The site on toxin ParE1/3/4 from Azospirillaceae posed a mixed chemical problem. Its largely helical surface set aromatic and aliphatic side chains between a basic patch and an acidic stretch, so an antibody Fv had to cover greasy groups while accommodating charges of both signs.

Target sequence: MAKVVFSPLAKEDLRQIWSYIYTENPKAADDLIDAVFHFAEKFADFPKLGRDLGDVTAGLRSFPVAKSYVVLHRVTGRVVQILRLVHGQRDFDAIFDGFKDQGPPIS

Starting Fv: VH: QVQLQQSGGGLVQPGGSMKIFCAASGFRFKRYSIDWVRQSPEKGLEWVAEIESKWDNYETYYAESVKGRFTITRDDSKSRMSLQMNSLRAEDTGIYYCSGFLFEVVYWGQGTTVTVSS VL: DIQLTQTPLSLPVSLGDQASISCRSSQSLLDEYGNQNLHWYLQKPGQSPKLLIYKVSDLISGVPDRFSGSGSGTDFTLKISSVEAEDLGVYFCSQREDPLTFGGGTKLEIK

Here is the predicted structure of the unmutated complex.
């Protein structure tokens, strides 16, 4: 069974997005959490899912979740690290530059 | 209708054992960290134990006063959790609450009384 | 463990009075995201605790705007601008960083 680890930054990203959606649509907010977790489990079985960002940081990948969100992750064996969850490409680009400076956060 | 329905509890002699339960409905239990918190006149609200969700690998944590005596477990497929209490002492007497936590959402059960007395 | 010290332990009021409750933590509750992770609960007689304020100042849905929270670092305050009968009970501050802990409580009661 795959082991999924969320970084502290990814948990806060998810909280902020969840809270924003929850105000208007609690079911959709919970569905987003379930979607993120569902795909995180699949990354261990299908480690090539998503876009390879290894040219920035070894092992880094991204994968779209729902219409507007991108999960940044890394798979090492059967461990899936969820590093960030971002909204839209513009938010991705801003956070992506942070990865170049400090590398992916570890929980 | 969100509900944490507690069951179990009652009177038990010092040194005895008891298991108390909490059943969840109306929310996605598997995403929540779950705590047991007890309340007594002498100590107020006192955290007892926590079991994290699958999100945090089901890690468990215990208050120093109960380590080695209490065991928290959860069964996400049944939306249920329990606290096994062994080697009970008079100071374990109190109202035991189960509580679910995810971000700013906190749910509490109705409480169940555990009385440790001869 | 992070200790939370509340003052006063008992706060007698008349309806319509302002009430102010302090909570002091043994260490800073500021996290790396700028959040102040101090929360407030109200427990009415015979009931389980109910979350009122999240992260110092964010009122939970359905909590009246006569409630407010403030503070930073180690010193935090809950205020009720005009106490109503439904506000009576025991108030607890709480934090969950390592491990979950509660203040000793402040009983808001009628003079």
């Amino acid at each position: 069974m795959a082991k999924v680890v969320f970084s502290p930054l990814a948990k806060e990203d998810l909280r902020q997005i969840w809270s924003y959606i929850y105000t208007e649509n609690p079911k959709a907010a919970d569905d987003l959490i379930d979607a993120v977790f569902h795909f995180a489990e699949k990354f261990a079985d299908f480690p090539k899912l998503g876009r390879d960002l290894g040219d920035v940081t070894a092992g880094l990948r991204s994968f779209p979740v729902a219409k507007s969100y991108v999960v940044l992750h890394r798979v090492t064996g059967r461990v899936v690290q969820i590093l960030r969850l971002v909204h839209g490409q513009r938010d991705f680009d801003a956070i992506f530059d942070g990865f170049k400076d400090q590398g992916p956060p570890i929980s | 209708q969100v509900q944490l329905q507690q069951s179990g509890g009652g009177l038990v002699q010092p040194g005895g054992s008891m298991k108390i339960f909490c059943a969840a409905s109306g929310f996605r239990f598997k995403r929540y960290s779950i705590d047991w918190v007890r309340q007594s006149p002498e100590k107020g609200l006192e955290w007892v134990a926590e079991i994290e969700s699958k999100w945090d690998n089901y890690e468990t944590y215990y208050a120093e006063s109960v380590k080695g005596r209490f065991t928290i477990t959860r069964d996400d497929s049944k939306s249920r959790m329990s606290l096994q209490m062994n080697s009970l002492r008079a100071e374990d007497t109190g109202i035991y609450y189960c509580s679910g936590f995810l971000f700013e959402v906190v749910y509490w059960g109705q409480g169940t009384t555990v009385t440790v007395s001869s | 463990d992070i200790q939370l010290t509340q003052t006063p332990l008992s706060l007698p009021v008349s309806l319509g009075d302002q009430a102010s409750i302090s909570c002091r933590s043994s260490q800073s509750l500021l996290d790396e995201y700028g959040n102040q992770n101090l929360h407030w609960y109200l427990q009415k007689p015979g009931q389980s605790p109910k979350l009122l304020i999240y992260k110092v100042s964010d009122l939970i849905s359905g909590v009246p705007d006569r409630f407010s929270g403030s503070g930073s670092g180690t010193d935090f305050t809950l205020k009720i601008s005009s106490v109503e009968a439904e506000d009576l009970g025991v108030y607890f501050c709480s934090q969950r960083e390592d491990p979950l802990t509660f203040g000793g409580g402040t009983k808001l009661e009628i003079k």

All structures and binding effects here were a model's computed estimates, not measurements. Binder residues carry H: for the heavy chain or L: for the light chain, and unprefixed residues belong to the target. Numbering is sequential along each chain rather than by an antibody scheme. The baseline is the best design so far, initially the starting Fv.

Trial 1. For H:L102→I, the model expected binding to fall. This CDR-H3 leucine only grazed target I33, and the variant could not be placed reliably. Branching nearer the backbone may have disturbed the loop, but the contacts did not explain the loss.

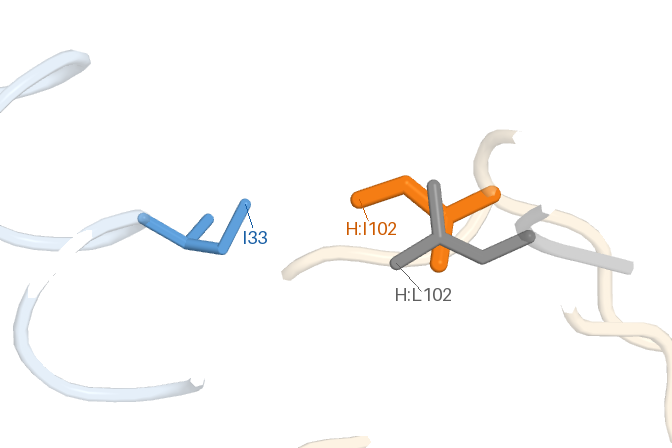
H:L102→I beside target I33, with the old side chain gray, the new one orange and target residues blue. These views use one predicted model apiece and draw its polar contacts as dashes; a bond that most other predictions lack is treated as absent in the text.

Trial 2. H:L102→A was a predicted downgrade to binding. Alanine removed most of the side chain near I33, and no dependable pose emerged. With both an isomer and a smaller residue faring worse, leucine's particular shape perhaps supported CDR-H3.

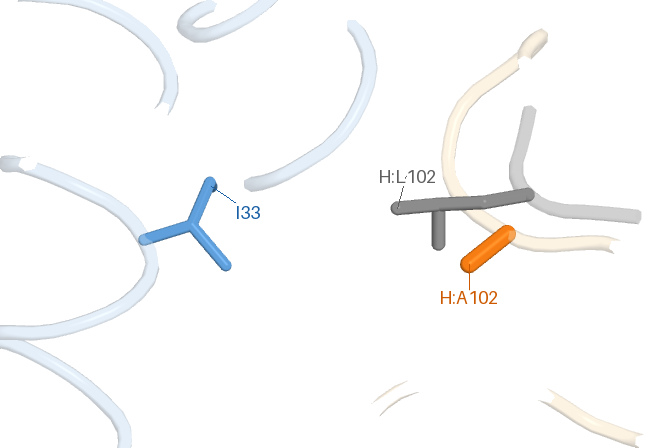
H:L102→A beside target I33.

Trial 3. H:F103→P: a far worse binder, by prediction. The CDR-H3 phenylalanine had rested against target L14, R15, W18 and I33, a largely nonpolar patch suited to an aromatic ring. Proline removed that ring and constrained the backbone, and either change might explain why the complex became uncertain.

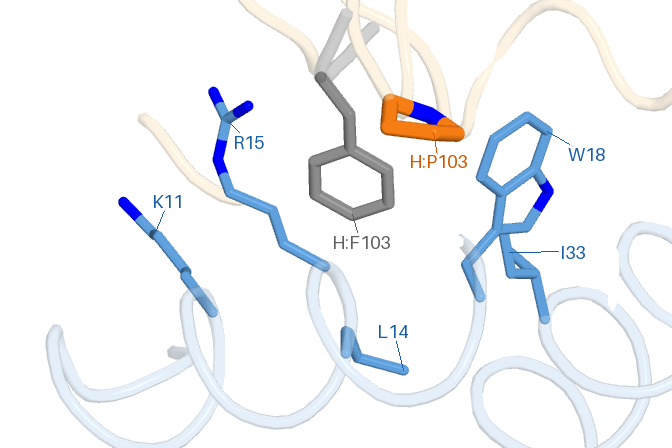
H:F103→P among target L14, R15, W18 and I33.

Trial 4. After L:K55→S, the Fv was predicted to bind far more loosely. This CDR-L2 lysine lay near the likewise positive R15, so removing it might have relieved repulsion. Instead the variant had no trustworthy placement, a result the contacts left unexplained.

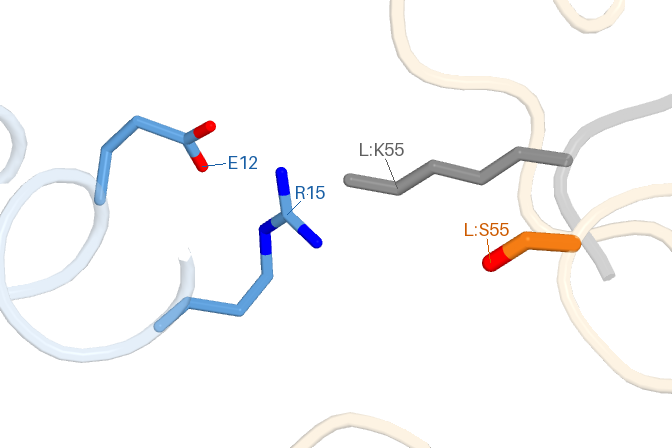
L:K55→S near target E12 and R15.

Trial 5. Once H:F103→V was in place, the modelled binder held the target much more loosely. Its position on the toxin was unresolved. Valine remained hydrophobic but was presumably too short to span the patch around L14 and W18.

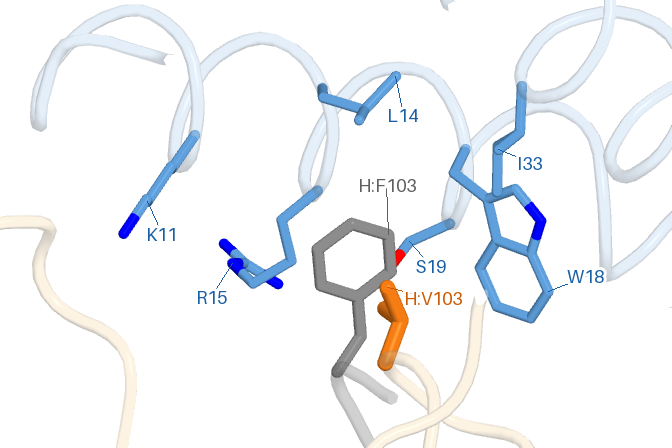
H:F103→V among target L14, R15, W18 and I33.

Trial 6. Carrying H:F103→E, the binder was predicted to be far weaker than the baseline. Glutamate could in principle have paired with R15, but no credible pose supported that. Trading a ring for a carboxylate beside L14, W18 and I33 probably lost packing and added a desolvation cost.

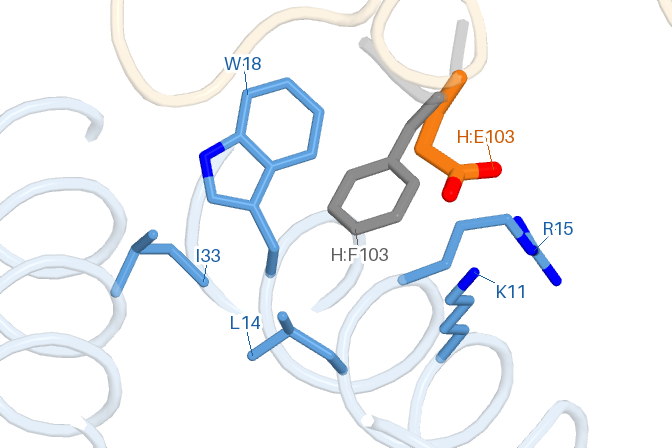
H:F103→E among target K11, L14, R15, W18 and I33.

Trial 7. For H:L102→P, the model expected binding to fall sharply. Leucine's glancing contact with I33 gave way to an ill-defined complex. Proline lacks an amide hydrogen and restricts the backbone, so its larger penalty fitted the idea that this position shaped the loop.

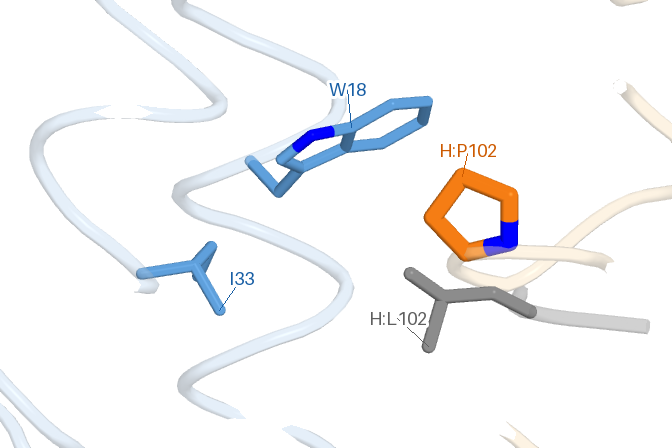
H:L102→P near target W18 and I33.

Trial 8. H:W55→M was a large predicted upgrade to binding. In CDR-H2, methionine lay against F6, K11 and L14 just as tryptophan had, and its slim, flexible chain may have let the Fv settle better. Elsewhere H:R28 gained a salt bridge to D30 and H:L102 reached W18, while packing of H:R31 against D34 and H:E104 against W18 lapsed. The substitution entered the baseline.

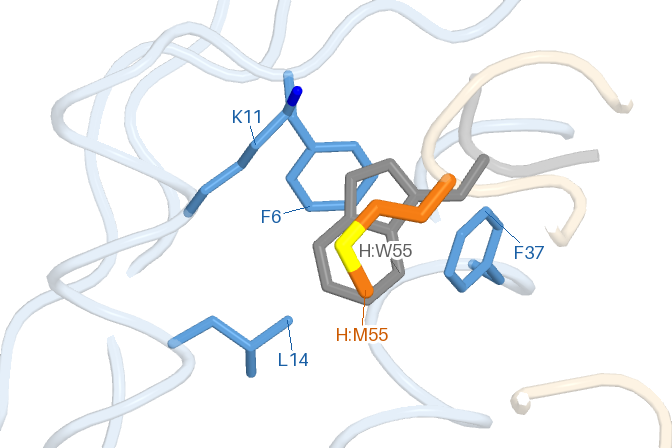
H:W55→M among target F6, K11, L14 and F37.

Trial 9. H:F103→Y, H:E104→M, L:Y33→H and L:K55→R: a worse binder, as computed. H:Y103 kept R15 and W18 but lost L14, and H:M104 exchanged a hydrogen bond to S19 for packing against S19 and Y22. In CDR-L1, L:H33 kept E12 but gave up packing and backbone hydrogen bonds with target P8 and L9. L:R55 still pressed a positive charge against R15, and the H:R28 bridge to D30 disappeared. No single substitution could be blamed, and none was kept.

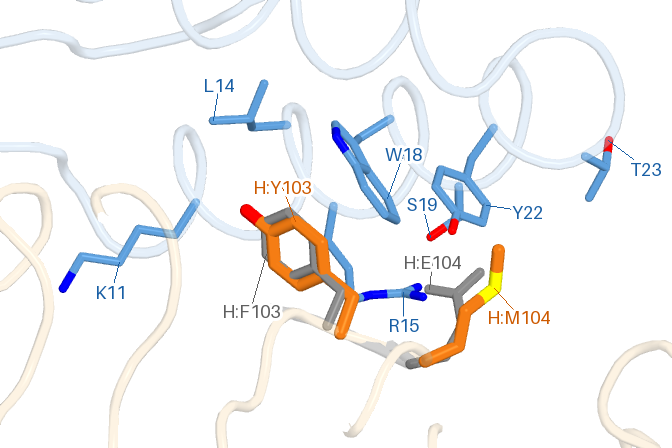
H:F103→Y and H:E104→M near target L14, R15, W18, S19 and Y22.

Trial 10. After H:K30→R, H:S53→N, H:K54→L and L:E32→Q, the Fv was expected to bind tighter. In CDR-H1, H:R30 formed a salt bridge with E41, whereas lysine had only brushed D34. In CDR-H2, H:N53 newly met F37, and H:L54 gave up lysine's bridge to E41 while lying against both F37 and E41. L:Q32 just reached S107, where glutamate had made no lasting contact. H:R31 engaged D30 as H:R28 withdrew from it and from K27, and H:E104 regained W18. Pairing E41 from another loop while giving F37 a nonpolar neighbour plausibly helped, though no substitution was isolated. All four were carried forward.

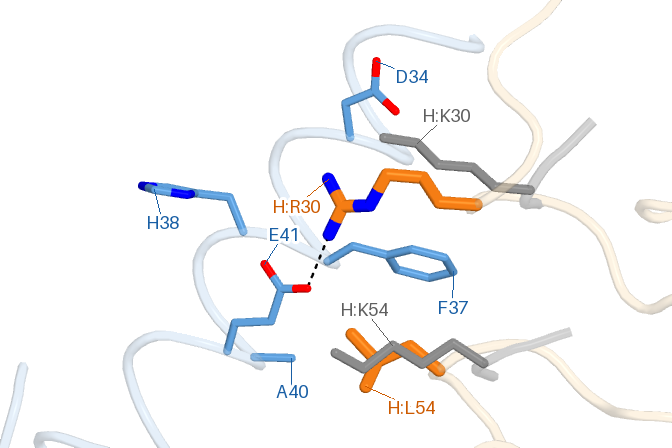
H:K54→L and H:K30→R near target D34, F37, H38 and E41.

Trial 11. Once L:Y33→F was made, the modelled binder held the target about as before. The ring still covered target P8, L9 and E12, losing only the hydrogen bond to the backbone of L9. The hydroxyl therefore seemed to contribute little, and the baseline retained tyrosine.

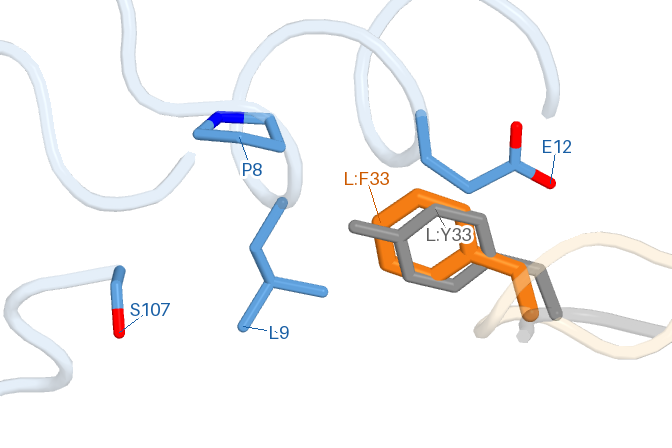
L:Y33→F beside target P8, L9 and E12.

Trial 12. Carrying H:R30→G, H:L54→G, H:D56→F and L:Y33→F, the binder was computed to be far weaker than the baseline. H:G30 lost the bridge to E41 and merely skimmed F37, while H:G54 left both residues. H:F56 lay against F6 and K11 but sacrificed aspartate's salt bridge to K11, and L:F33 preserved the ring contacts. H:R28 replaced H:R31 against D30, and H:M55 slipped off K11. Since L:Y33→F alone had been neutral, the heavy-chain substitutions were the likely cause, through lost charge pairs, lost packing or floppier loops.

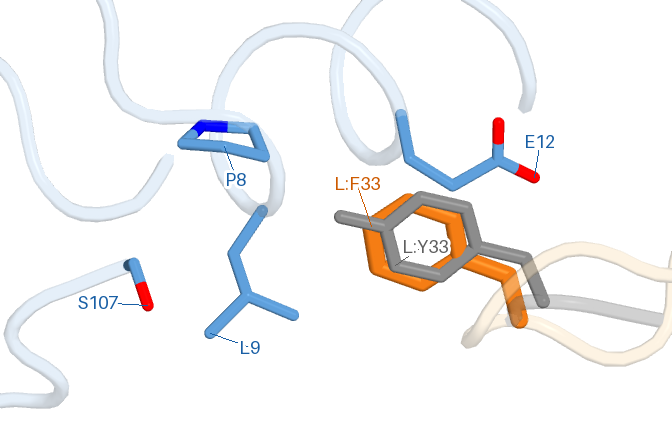
L:Y33→F with target P8, L9, E12 and S107.

Trial 13. For H:R28→L, H:Y58→R, H:F103→K and L:Y33→K, the model expected binding to drop steeply. H:R28 had bridged to D34 from CDR-H1, H:Y58 had grazed E41 from CDR-H2, and the other rings had covered the patches around W18 and P8. The variant's contacts could not be established. Lysine in place of H:F103, beside positive R15, was one suspect among several.

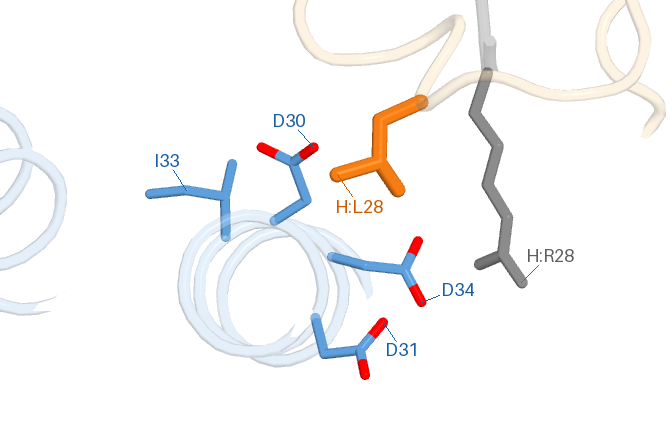
H:R28→L near target D30, D31, I33 and D34.

Trial 14. Together, H:R28→Y, H:N53→Y, H:Y58→F and L:Y33→V were a large predicted downgrade to binding. H:Y28 rested on D30 without arginine's bridge to D34, H:Y53 lost F37, and H:F58 lost a faint contact with E41. L:V33 kept the packing but not the backbone hydrogen bond. H:R30 and H:L54 also let go of E41. New salt bridges from H:E104 to R15 and L:K55 to E12 apparently could not offset this retreat from the acidic stretch, and the baseline stood.

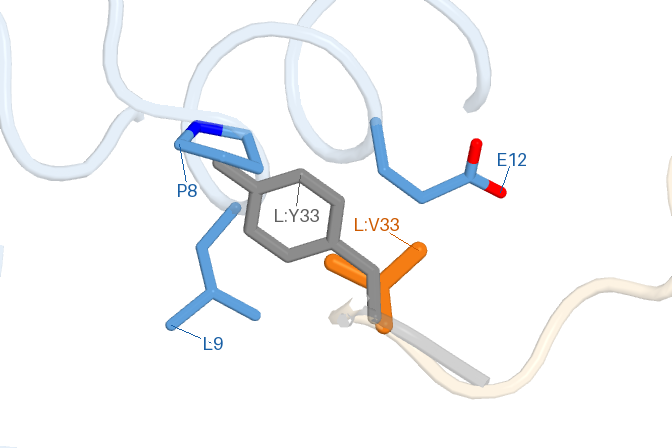
L:Y33→V beside target P8, L9 and E12, with the old binder laid onto the new pose.

Trial 15. H:R31→T: a better binder, by prediction. This CDR-H1 arginine had bridged to D30 and D34 and touched I33, whereas threonine nestled against I33, D34 and F37. H:R28 gained a bridge to D31, though it also neared K27, and H:R30 hydrogen-bonded to the backbone of D34. Packing of H:M55 against K11 and H:L102 against I33 was lost, as was the hydrogen bond from L:Y33. A compact residue may have eased crowding among the arginines while its neighbours served the acids. Threonine joined the baseline.

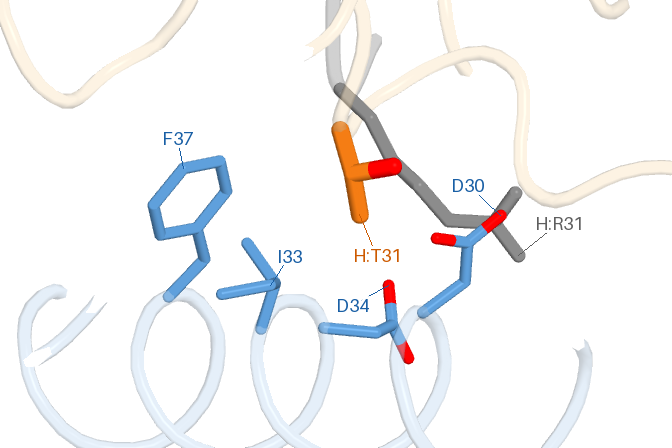
H:R31→T among target D30, I33, D34 and F37.

Trial 16. After H:R30→Y, H:Y32→V, H:Y58→G and H:F103→K, the Fv was expected to bind far more loosely. In the baseline, H:R30 bridged to D34 and E41, H:Y32 hydrogen-bonded to D30, H:Y58 did so to E41, and H:F103 lay against R15 and W18. The substitutions removed the groups responsible, and without a reliable pose the damage could not be apportioned.

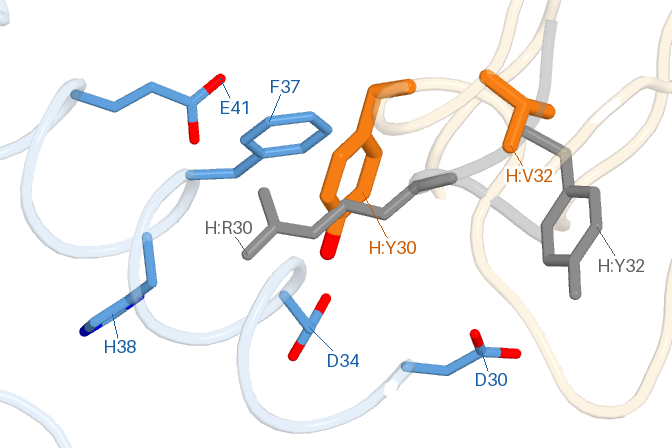
H:R30→Y and H:Y32→V near target D30, D34 and E41, with the variant laid onto the earlier design's pose.

Trial 17. Once L:Y33→F was applied to this baseline, predicted binding stayed about the same. Tyrosine no longer had a persistent contact, whereas phenylalanine met target P8, L9 and E12. H:F103 also reached I33, and L:N35 hydrogen-bonded to E12 and R15. These added contacts brought no evident benefit, and tyrosine stayed.

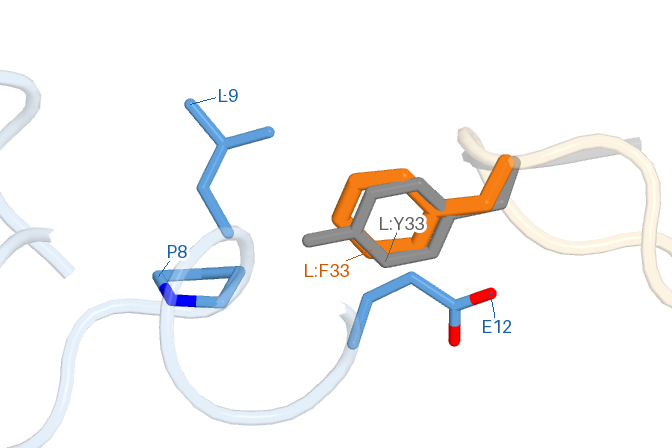
L:Y33→F beside target P8, L9 and E12, with the old binder laid onto the new pose.

The best design came from trial 15 and was predicted to bind far better than the start, with a confidently modelled interface. It carried H:K30→R, H:R31→T, H:S53→N, H:K54→L, H:W55→M and L:E32→Q.

Final Fv: VH: QVQLQQSGGGLVQPGGSMKIFCAASGFRFRTYSIDWVRQSPEKGLEWVAEIENLMDNYETYYAESVKGRFTITRDDSKSRMSLQMNSLRAEDTGIYYCSGFLFEVVYWGQGTTVTVSS VL: DIQLTQTPLSLPVSLGDQASISCRSSQSLLDQYGNQNLHWYLQKPGQSPKLLIYKVSDLISGVPDRFSGSGSGTDFTLKISSVEAEDLGVYFCSQREDPLTFGGGTKLEIK

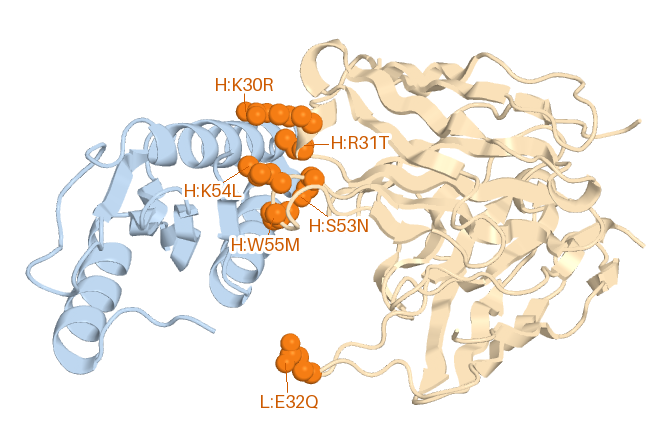
The whole final complex, with the target pale blue, the binder pale orange and side chains that differ from the start as orange spheres.

The predictions favored an interface carried by the heavy chain. Its nonpolar centre called for phenylalanine at H:103 against R15 and W18, leucine beside it at H:102, and flexible methionine rather than tryptophan at H:55 against F6, L14 and F37. Compact threonine suited H:31, while H:N53 and H:L54, supported only as part of a group, also covered F37. Around this centre the favored design matched charges, with H:R28 facing D31 and D34, H:R30 facing D34 and E41, and H:D56 facing K11. L:33 accepted either tyrosine or phenylalanine. The predictions disfavored proline at H:102 or H:103, small or charged replacements for H:F103, serine in place of L:K55 despite the neighbouring like charge, and combinations that stripped the acidic stretch of its partners.